The target is ribose-5-phosphate isomerase from Petrosaviidae.

Target sequence: MGHKGQRIPMLALADAAEIHLSIDGADEVDPDLNLVKGRGGSLLREKMIEGAGARFVVIVDESKLVPRLGCTGAVPVEVVPFGSVYTLGLIRKVFDKLPGFHARLRTVKSKAGDHQEDLFLTDNGNYIVEMFFDDGIHGNLRDISDSLLRITGVVEHGMFLGMATKVIVAKKDGTVAVLSRK

Starting minibinder sequence: SARLILRLILRVIRQYADPDDRVYVNTRSLGLDDDDDDEDDDDEFFFNPNSGRYREFSRRLARLLR

Backbone model:
């Protein structure tokens, strides 16, 4: 039967150009204030909303600061379900020469608990390809983004490049650092 | 800490948003989810600072800042 999907109102999305300030976290922040986001599965909605606004402020604790994106885990890529294994193969082929690269479709444990895994479904009804770089990304982030977005079947990815206006770092000692783009 | 993050959210809204601006806050991504209150908690907030949704959001934050 059908399933109840989580969704934002279509009228709110149509008005996305009216968002003046967005406030969000990040999974990683690099020295140029580029981000990994969307490890929780919401990268498409986050990117659409935060890309439409005039100002995008990120709040993180120190653990999210990394020397290179990809250092702490996956860079998620949202892909349509149709042909997703083929799309995974294309992603692998395009990036097989990058140091430490590997990729897989994200899974979740089956509700039956029988060691089987189901494919993770996003709020948009899509799958996630997880890209891993053993020592973080050693490559041009814009080139990787452009290559991903040229693959038919890829919807979006978790690298939020040049989007953050300001990153605010909450430190353990209670002090705050404010990082701004030039 | 959750308290510092909550104070920062309110400070950012006061500093960068006019009263009629539309503001988006993603609380799940910021680690502010409360598992005890699952039906009533939104993970995302769209509001302007003059709205009832902002007052609701602010009251939830004030609870955590006490």
């Amino acid at each position: 039967m059908g399933h109840k999907g989580q969704r934002i109102p279509m009228l709110a999305l149509a008005d996305a150009a009216e968002i003046h300030l967005s406030i969000d976290g990040a999974d990683e922040v690099d020295p140029d204030l580029n981000l990994v986001k969307g490890r929780g599965g919401s990268l498409l909605r986050e990117k659409m909303i935060e890309g439409a606004g005039a100002r995008f402020v990120v709040i993180v604790d120190e653990s999210k600061l990394v020397p290179r994106l990809g250092c702490t885990g996956a860079v998620p890529v949202e892909v349509v379900p149709f042909g997703s294994v083929y799309t995974l193969g294309l992603i692998r082929k395009v990036f097989d020469k990058l140091p430490g690269f590997h990729a897989r479709l994200r899974t979740v444990k089956s509700k039956a608990g029988d060691h089987q895994e189901d494919l993770f479904l996003t709020d948009n009804g899509n799958y996630i390809v997880e890209m891993f770089f053993d020592d973080g990304i050693h490559g041009n982030l814009r080139d990787i983004s452009d290559s991903l977005l040229r693959i038919t079947g890829v919807v979006e990815h978790g690298m939020f490049l040049g989007m953050a206006t300001k990153v605010i770092v909450a430190k353990k000692d209670g002090t705050v650092a404010v990082l701004s783009r030039k | 800490s959750a308290r510092l993050i909550l104070r920062l959210i309110l400070r950012v809204i006061r500093q960068y948003a006019d009263p009629d601006d539309r503001v988006y806050v993603n609380t799940r991504s910021l680690g502010l989810d409360d598992d005890d209150d699952d039906e009533d908690d939104d993970d995302e907030f769209f509001f302007n600072p003059n709205s009832g949704r902002y007052r609701e959001f602010s009251r939830r934050l004030a609870r955590l800042l006490r």

All structures and effects on binding described here are plausible estimates from computation, and none has been measured.

The first step, D21M in a binder loop, is predicted to destabilize the complex. Methionine rests against target His20 just as aspartate did, so the greasier side chain finds no new partner. Elsewhere, binder Tyr16 loses touch with target Lys166, while binder Asp41 reaches target Arg7. The starting sequence remains the working design.

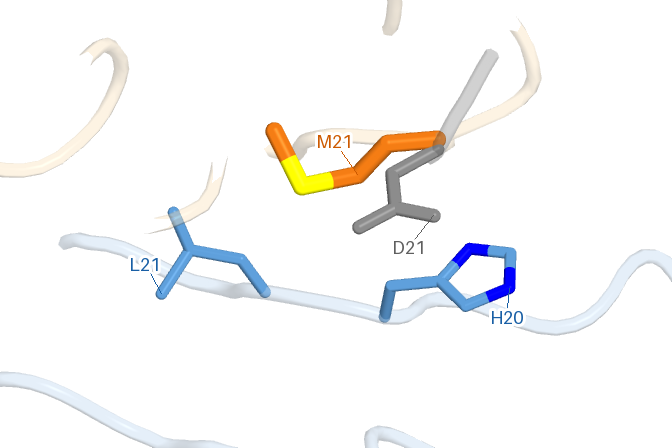
D21M beside target His20 and Leu21, with the old side chain in gray, the new one in orange and the target's residues in blue. Only one of the repeated predictions is pictured each time, with dashes for its possible hydrogen bonds; some don't hold up in repeat predictions, and the text doesn't count them.

The second step combines V12I, N26K, L30E and F46M, and it underperforms in silico. Binder Ile12 reaches further, to target Ile59 and Ile168, and binder Lys26 forms a salt bridge with target Glu46. However, glutamate at binder position 30 gives up leucine's packing on target Asp24, Gly25 and Ile59, binder Met46 no longer reaches target Ile49, and binder Ser29 loses its hydrogen bonds. These losses may outweigh the gains, and the set is discarded.

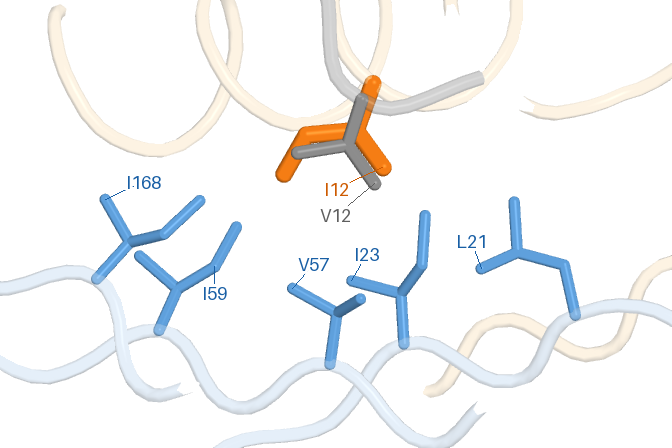
V12I among target Leu21, Ile23, Val57, Ile59 and Ile168.

With S29N, in the loop after the binder's first strand, the modelled interface improves. Serine hydrogen-bonded to target Asp24 and the backbone of Gly25. Asparagine bonds to both Asp24 and Glu46 of the target and lies against Gly25. Its longer, neutral amide plausibly suits this acidic patch by donating hydrogen bonds to neighboring carboxylates. S29N enters the working design.

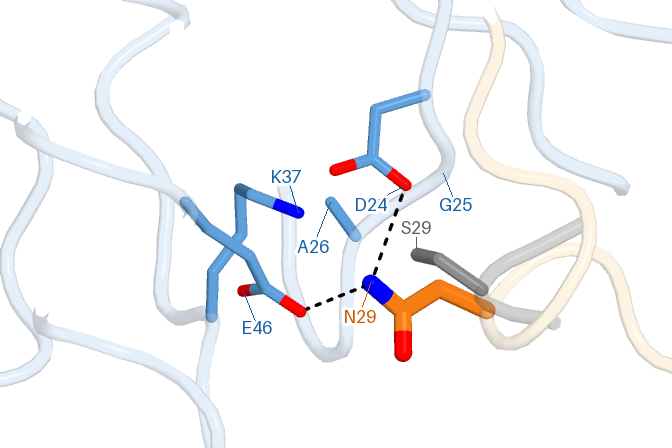
S29N near target Asp24, Gly25 and Glu46.

The next step, L8V, R11G, D21E and L30F, is computed to be unfavorable and is dropped. In the binder's first helix, the shorter Val8 no longer reaches target Val176, and Gly11 removes a marginal contact with the same residue. Glycine also tends to weaken helices. Binder Glu21 still meets target His20, and binder Phe30 adds contacts with target Ile23 and Gly25, so any cost may lie in the helix.

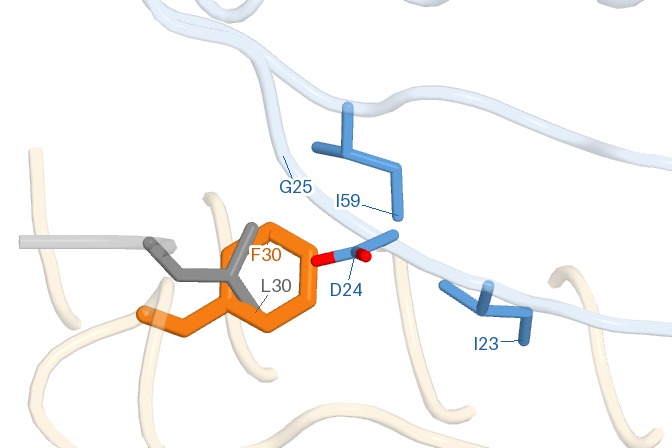
L30F beside target Ile23, Asp24, Gly25 and Ile59.

A variant carrying V12A, R22S, V23T and R28G is predicted to bind far more weakly and is set aside. Binder Ala12 only grazes target Leu21, Ile23 and Val57, the hydrophobic patch that valine covered. On the binder's strand, Ser22 gives up arginine's packing on target Glu18 and shifts the backbone pairing, while Thr23 stays against target Leu21. Binder Gly28 loses the hydrogen bond to target Ser42. Removing so much side chain probably leaves the interface underfilled.

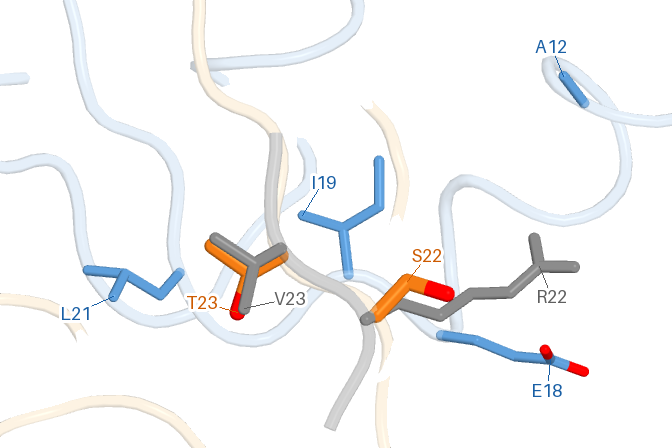
R22S and V23T near target Glu18, Ile19 and Leu21.

The single substitution Y24D is predicted to destabilize the complex severely. This binder strand position keeps its backbone hydrogen bonds to target Leu21 and Ile23 and still touches Ser22 and Ile49, but its contact with target Glu50 disappears. A small, charged group now replaces a broad ring beside a hydrophobic residue and a glutamate, which likely explains the penalty. The working design keeps tyrosine.

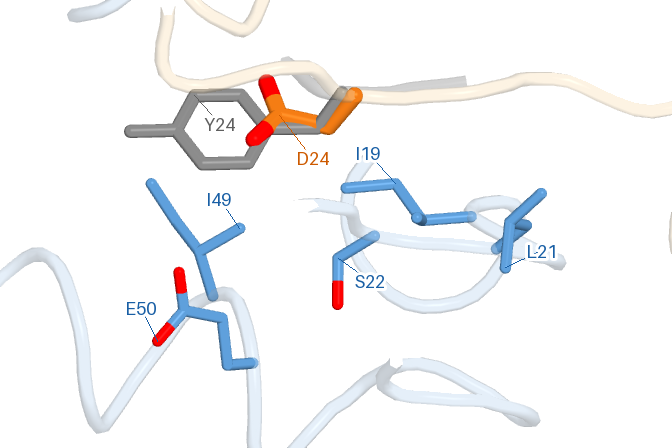
Y24D beside target Ser22, Ile49 and Glu50.

When L4M, I13L, V25A and E39F are introduced together, the modelled interface deteriorates sharply. Binder Met4 retains target Ala170 and Gly174 but misses Val176. Binder Leu13 still packs against target Ile23, whereas binder Ala25 scarcely reaches it, and binder Phe39 finds no stable partner. Thinner hydrophobic packing is a reasonable explanation, although no single substitution can be blamed. None is kept.

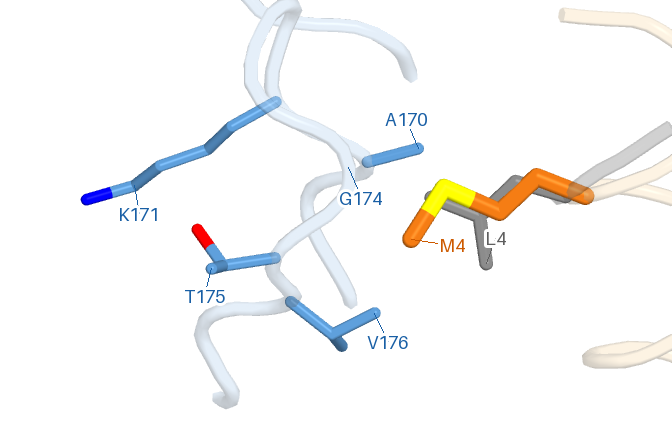
L4M near target Ala170, Gly174 and Val176.

The following step, V25A, N26L, N29D and L30M, also underperforms in silico by a wide margin and is abandoned. Binder Ala25 again withdraws from target Ile23, Leu26 cannot make asparagine's side-chain hydrogen bond to target Asp24, and Met30 loses target Ile59. Binder Asp29 gains a salt bridge with target Lys37, but places a negative charge beside Asp24 and Glu46, where repulsion is likely.

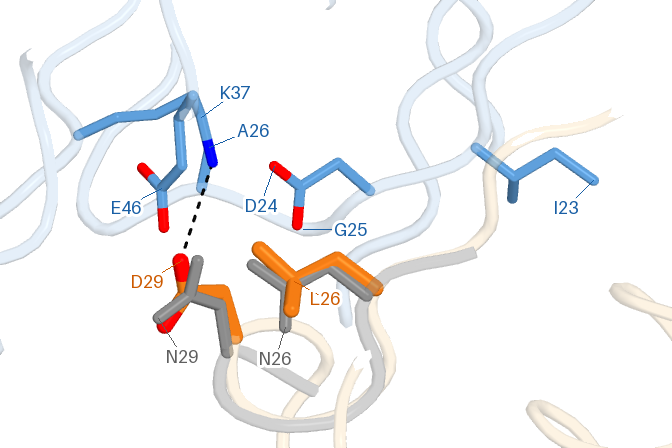
N29D and N26L near target Asp24, Lys37 and Glu46.

Together, A17M, V25T, N29Q and L30Y are computed to be strongly unfavorable. These binder positions previously brushed target Leu21, packed on Ile23 and held the region around Asp24. The variant cannot be placed reliably on the target, so there are no trustworthy new contacts to explain the result. The working design is unchanged.

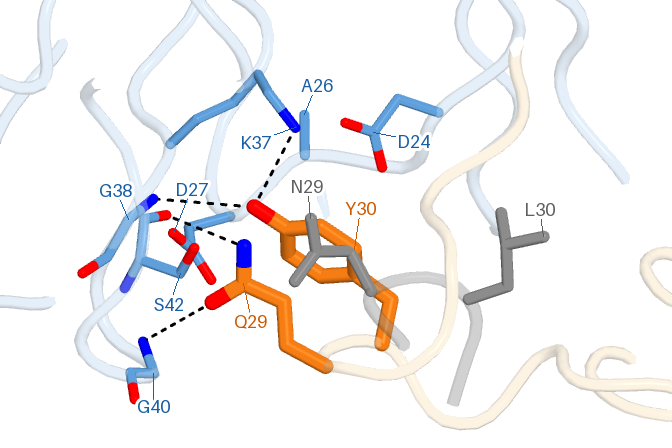
N29Q and L30Y with target Asp24, Ala26, Lys37 and Ser42.

With S1M, V12T, R22L and A62R, the binder is predicted to bind more tightly. Serine at its N-terminus had no lasting contact, whereas methionine lies against target Asp61, Ala170, Lys171 and Lys172. Binder Thr12, similar in shape to valine, keeps the same partners. Binder Leu22 trades packing on target Glu18 for the hydrophobic Ile19, and binder Arg62 stays off the interface. The new nonpolar packing may account for the gain, though its source is not isolated. All four join the working design.

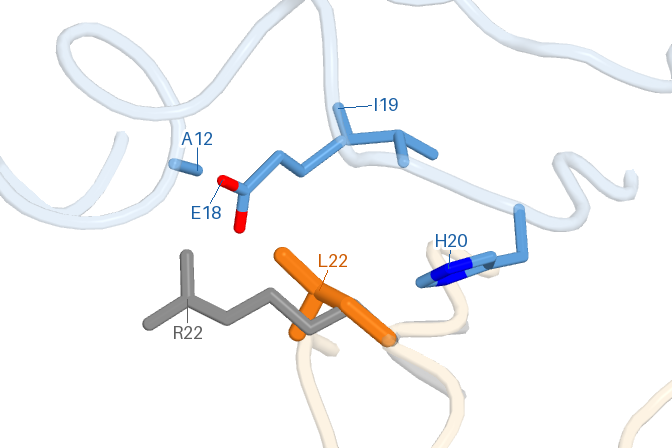
R22L near target Glu18, Ile19 and His20.

The modelled interface deteriorates markedly with V23A, R28Q, L30N and E44S. Binder Ala23 nearly loses target Leu21, Gln28 lacks arginine's hydrogen bond to target Ser42, and Asn30 keeps only target Gly25, releasing Asp24 and Ile59. Binder position 44 is peripheral before and after. The binder also shifts on the target, perhaps because several supports weaken at once. These substitutions are not retained.

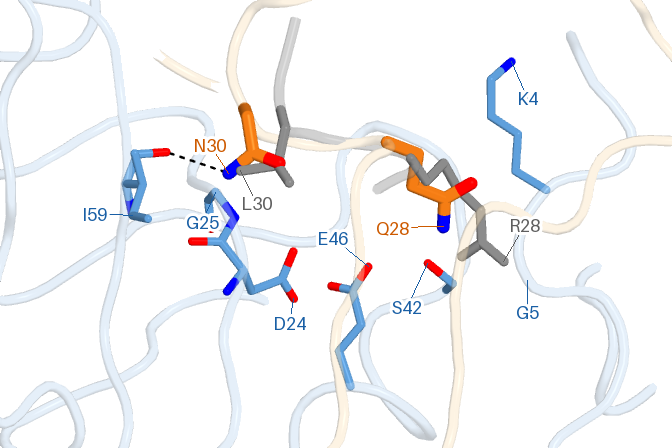
L30N and R28Q near target Asp24, Gly25, Ser42 and Ile59.

Next come I5L, I13F, Y16A and D43E, which are predicted to destabilize the complex greatly and are rejected. Binder Leu5 moves from target Ile59 to Val60, and Phe13, despite its size, makes only glancing contact with target Leu21 and Ile23. Binder Ala16 gains a backbone hydrogen bond to target Arg55 but loses tyrosine's packing on Arg55 and Lys166. Binder position 43 remains unengaged. The first helix appears to depend on side-chain shape as well as hydrophobicity.

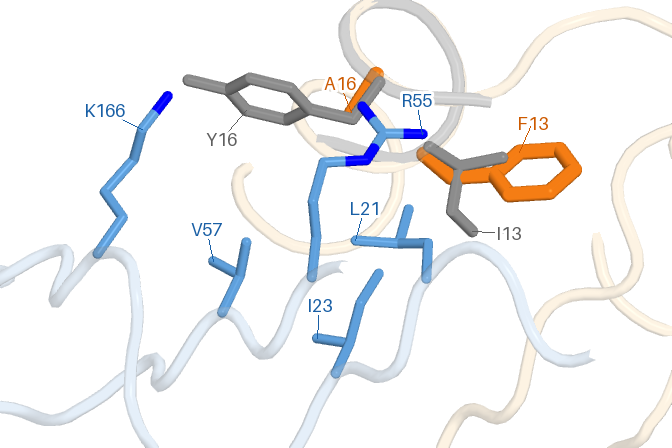
Y16A and I13F near target Leu21, Ile23, Arg55 and Lys166.

The substitution I9V is computed to be essentially neutral. In the binder's first helix, valine preserves isoleucine's contact with target Ile23 and also touches Ile59. Either branched side chain seems adequate, and the working design keeps isoleucine.

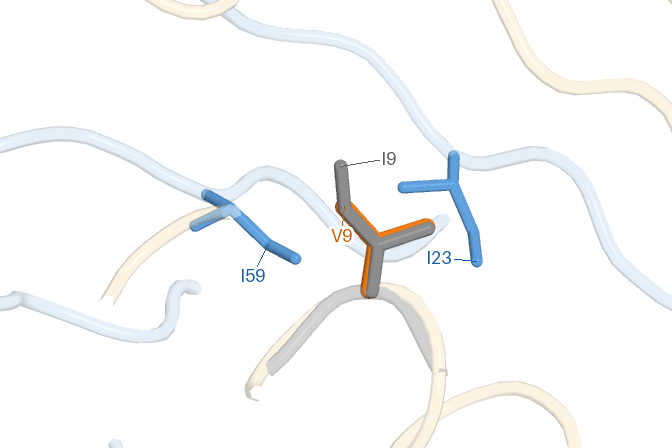
I9V beside target Ile23 and Ile59.

A step comprising L8F, L22I, Y24W and F46W is predicted to bind much more weakly and is discarded. Binder Ile22 preserves leucine's contacts and adds backbone pairing with target Leu21. The larger rings, however, lose partners: binder Phe8 leaves target Ile59, Trp24 exchanges target Ser22 for Glu46, and Trp46 exchanges target Pro9 and Ile49 for Ile19. The extra bulk may fit these surfaces poorly.

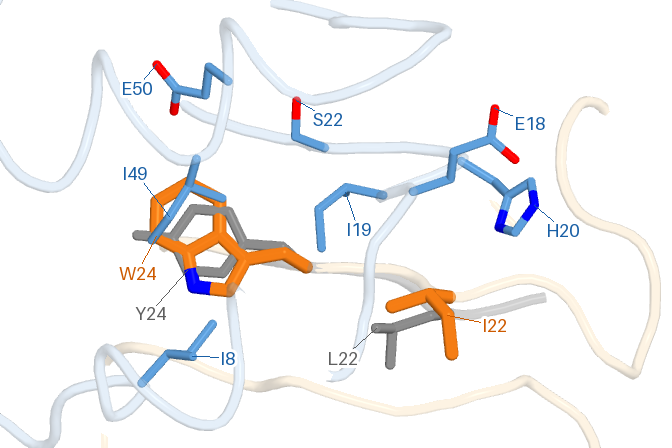
Y24W and L22I near target Ile19, Ser22, Ile49 and Glu50.

The combination of A2R, L6A, N48R and L61M outperforms the working design in silico and is adopted. None of these binder positions holds a lasting target contact before or after, and binder Asn26 even loses its hydrogen bond to target Asp24. The contacts therefore do not explain the gain, which could reflect an indirect effect on the binder's fold or charge.

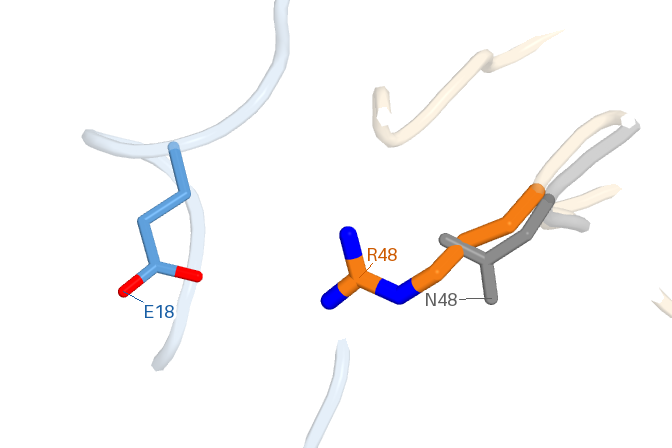
N48R shown with target Glu18.

The resulting design is the best overall, carrying S1M, A2R, L6A, V12T, R22L, S29N, N48R, L61M and A62R. It far outperforms the starting sequence in silico, and its interface is modelled with confidence.

Final sequence: MRRLIARLILRTIRQYADPDDLVYVNTRNLGLDDDDDDEDDDDEFFFRPNSGRYREFSRRMRRLLR

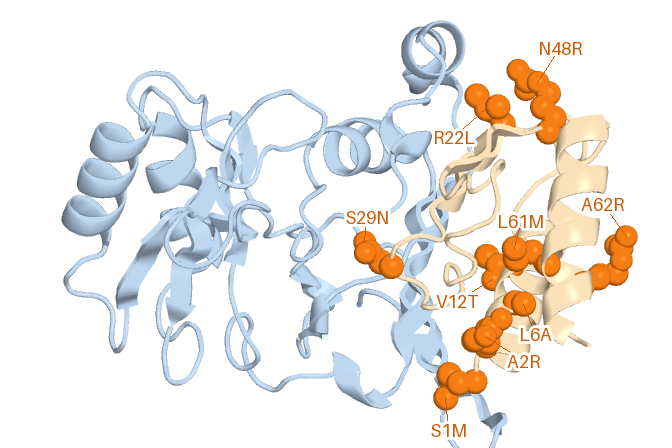
The whole final complex, with the target in pale blue, the binder in pale orange and the side chains that differ from the start as orange spheres.

For this target, the predictions favor a binder whose helix covers the hydrophobic surface formed by target Leu21, Ile23, Val57, Ile59, Ile168 and Val176. On the binder, that means leucine at positions 4 and 8, isoleucine at 5 and 13, a branched side chain at 9 and 12, and tyrosine at 16, with Met1 extending the coverage. Alongside, a binder strand pairs with the target backbone from His20 to Ile23, presenting Leu22, Val23, Val25 and especially Tyr24, which shares target Ile49 with binder Phe46.

Near target Asp24, Ser42 and Glu46, the predictions favor hydrogen-bond donors at binder positions 26, 28 and 29, followed by leucine at 30. Asn29 is the only gain traced to a single substitution, although in the final model it retains just its packing on target Gly25. The predictions disfavor aspartate at binder position 24 and methionine at 21. Less certainly, since the evidence comes from combined substitutions, they also disfavor negative charge beside the acidic patch, trimming packed side chains to alanine, and crowding the interface with larger rings.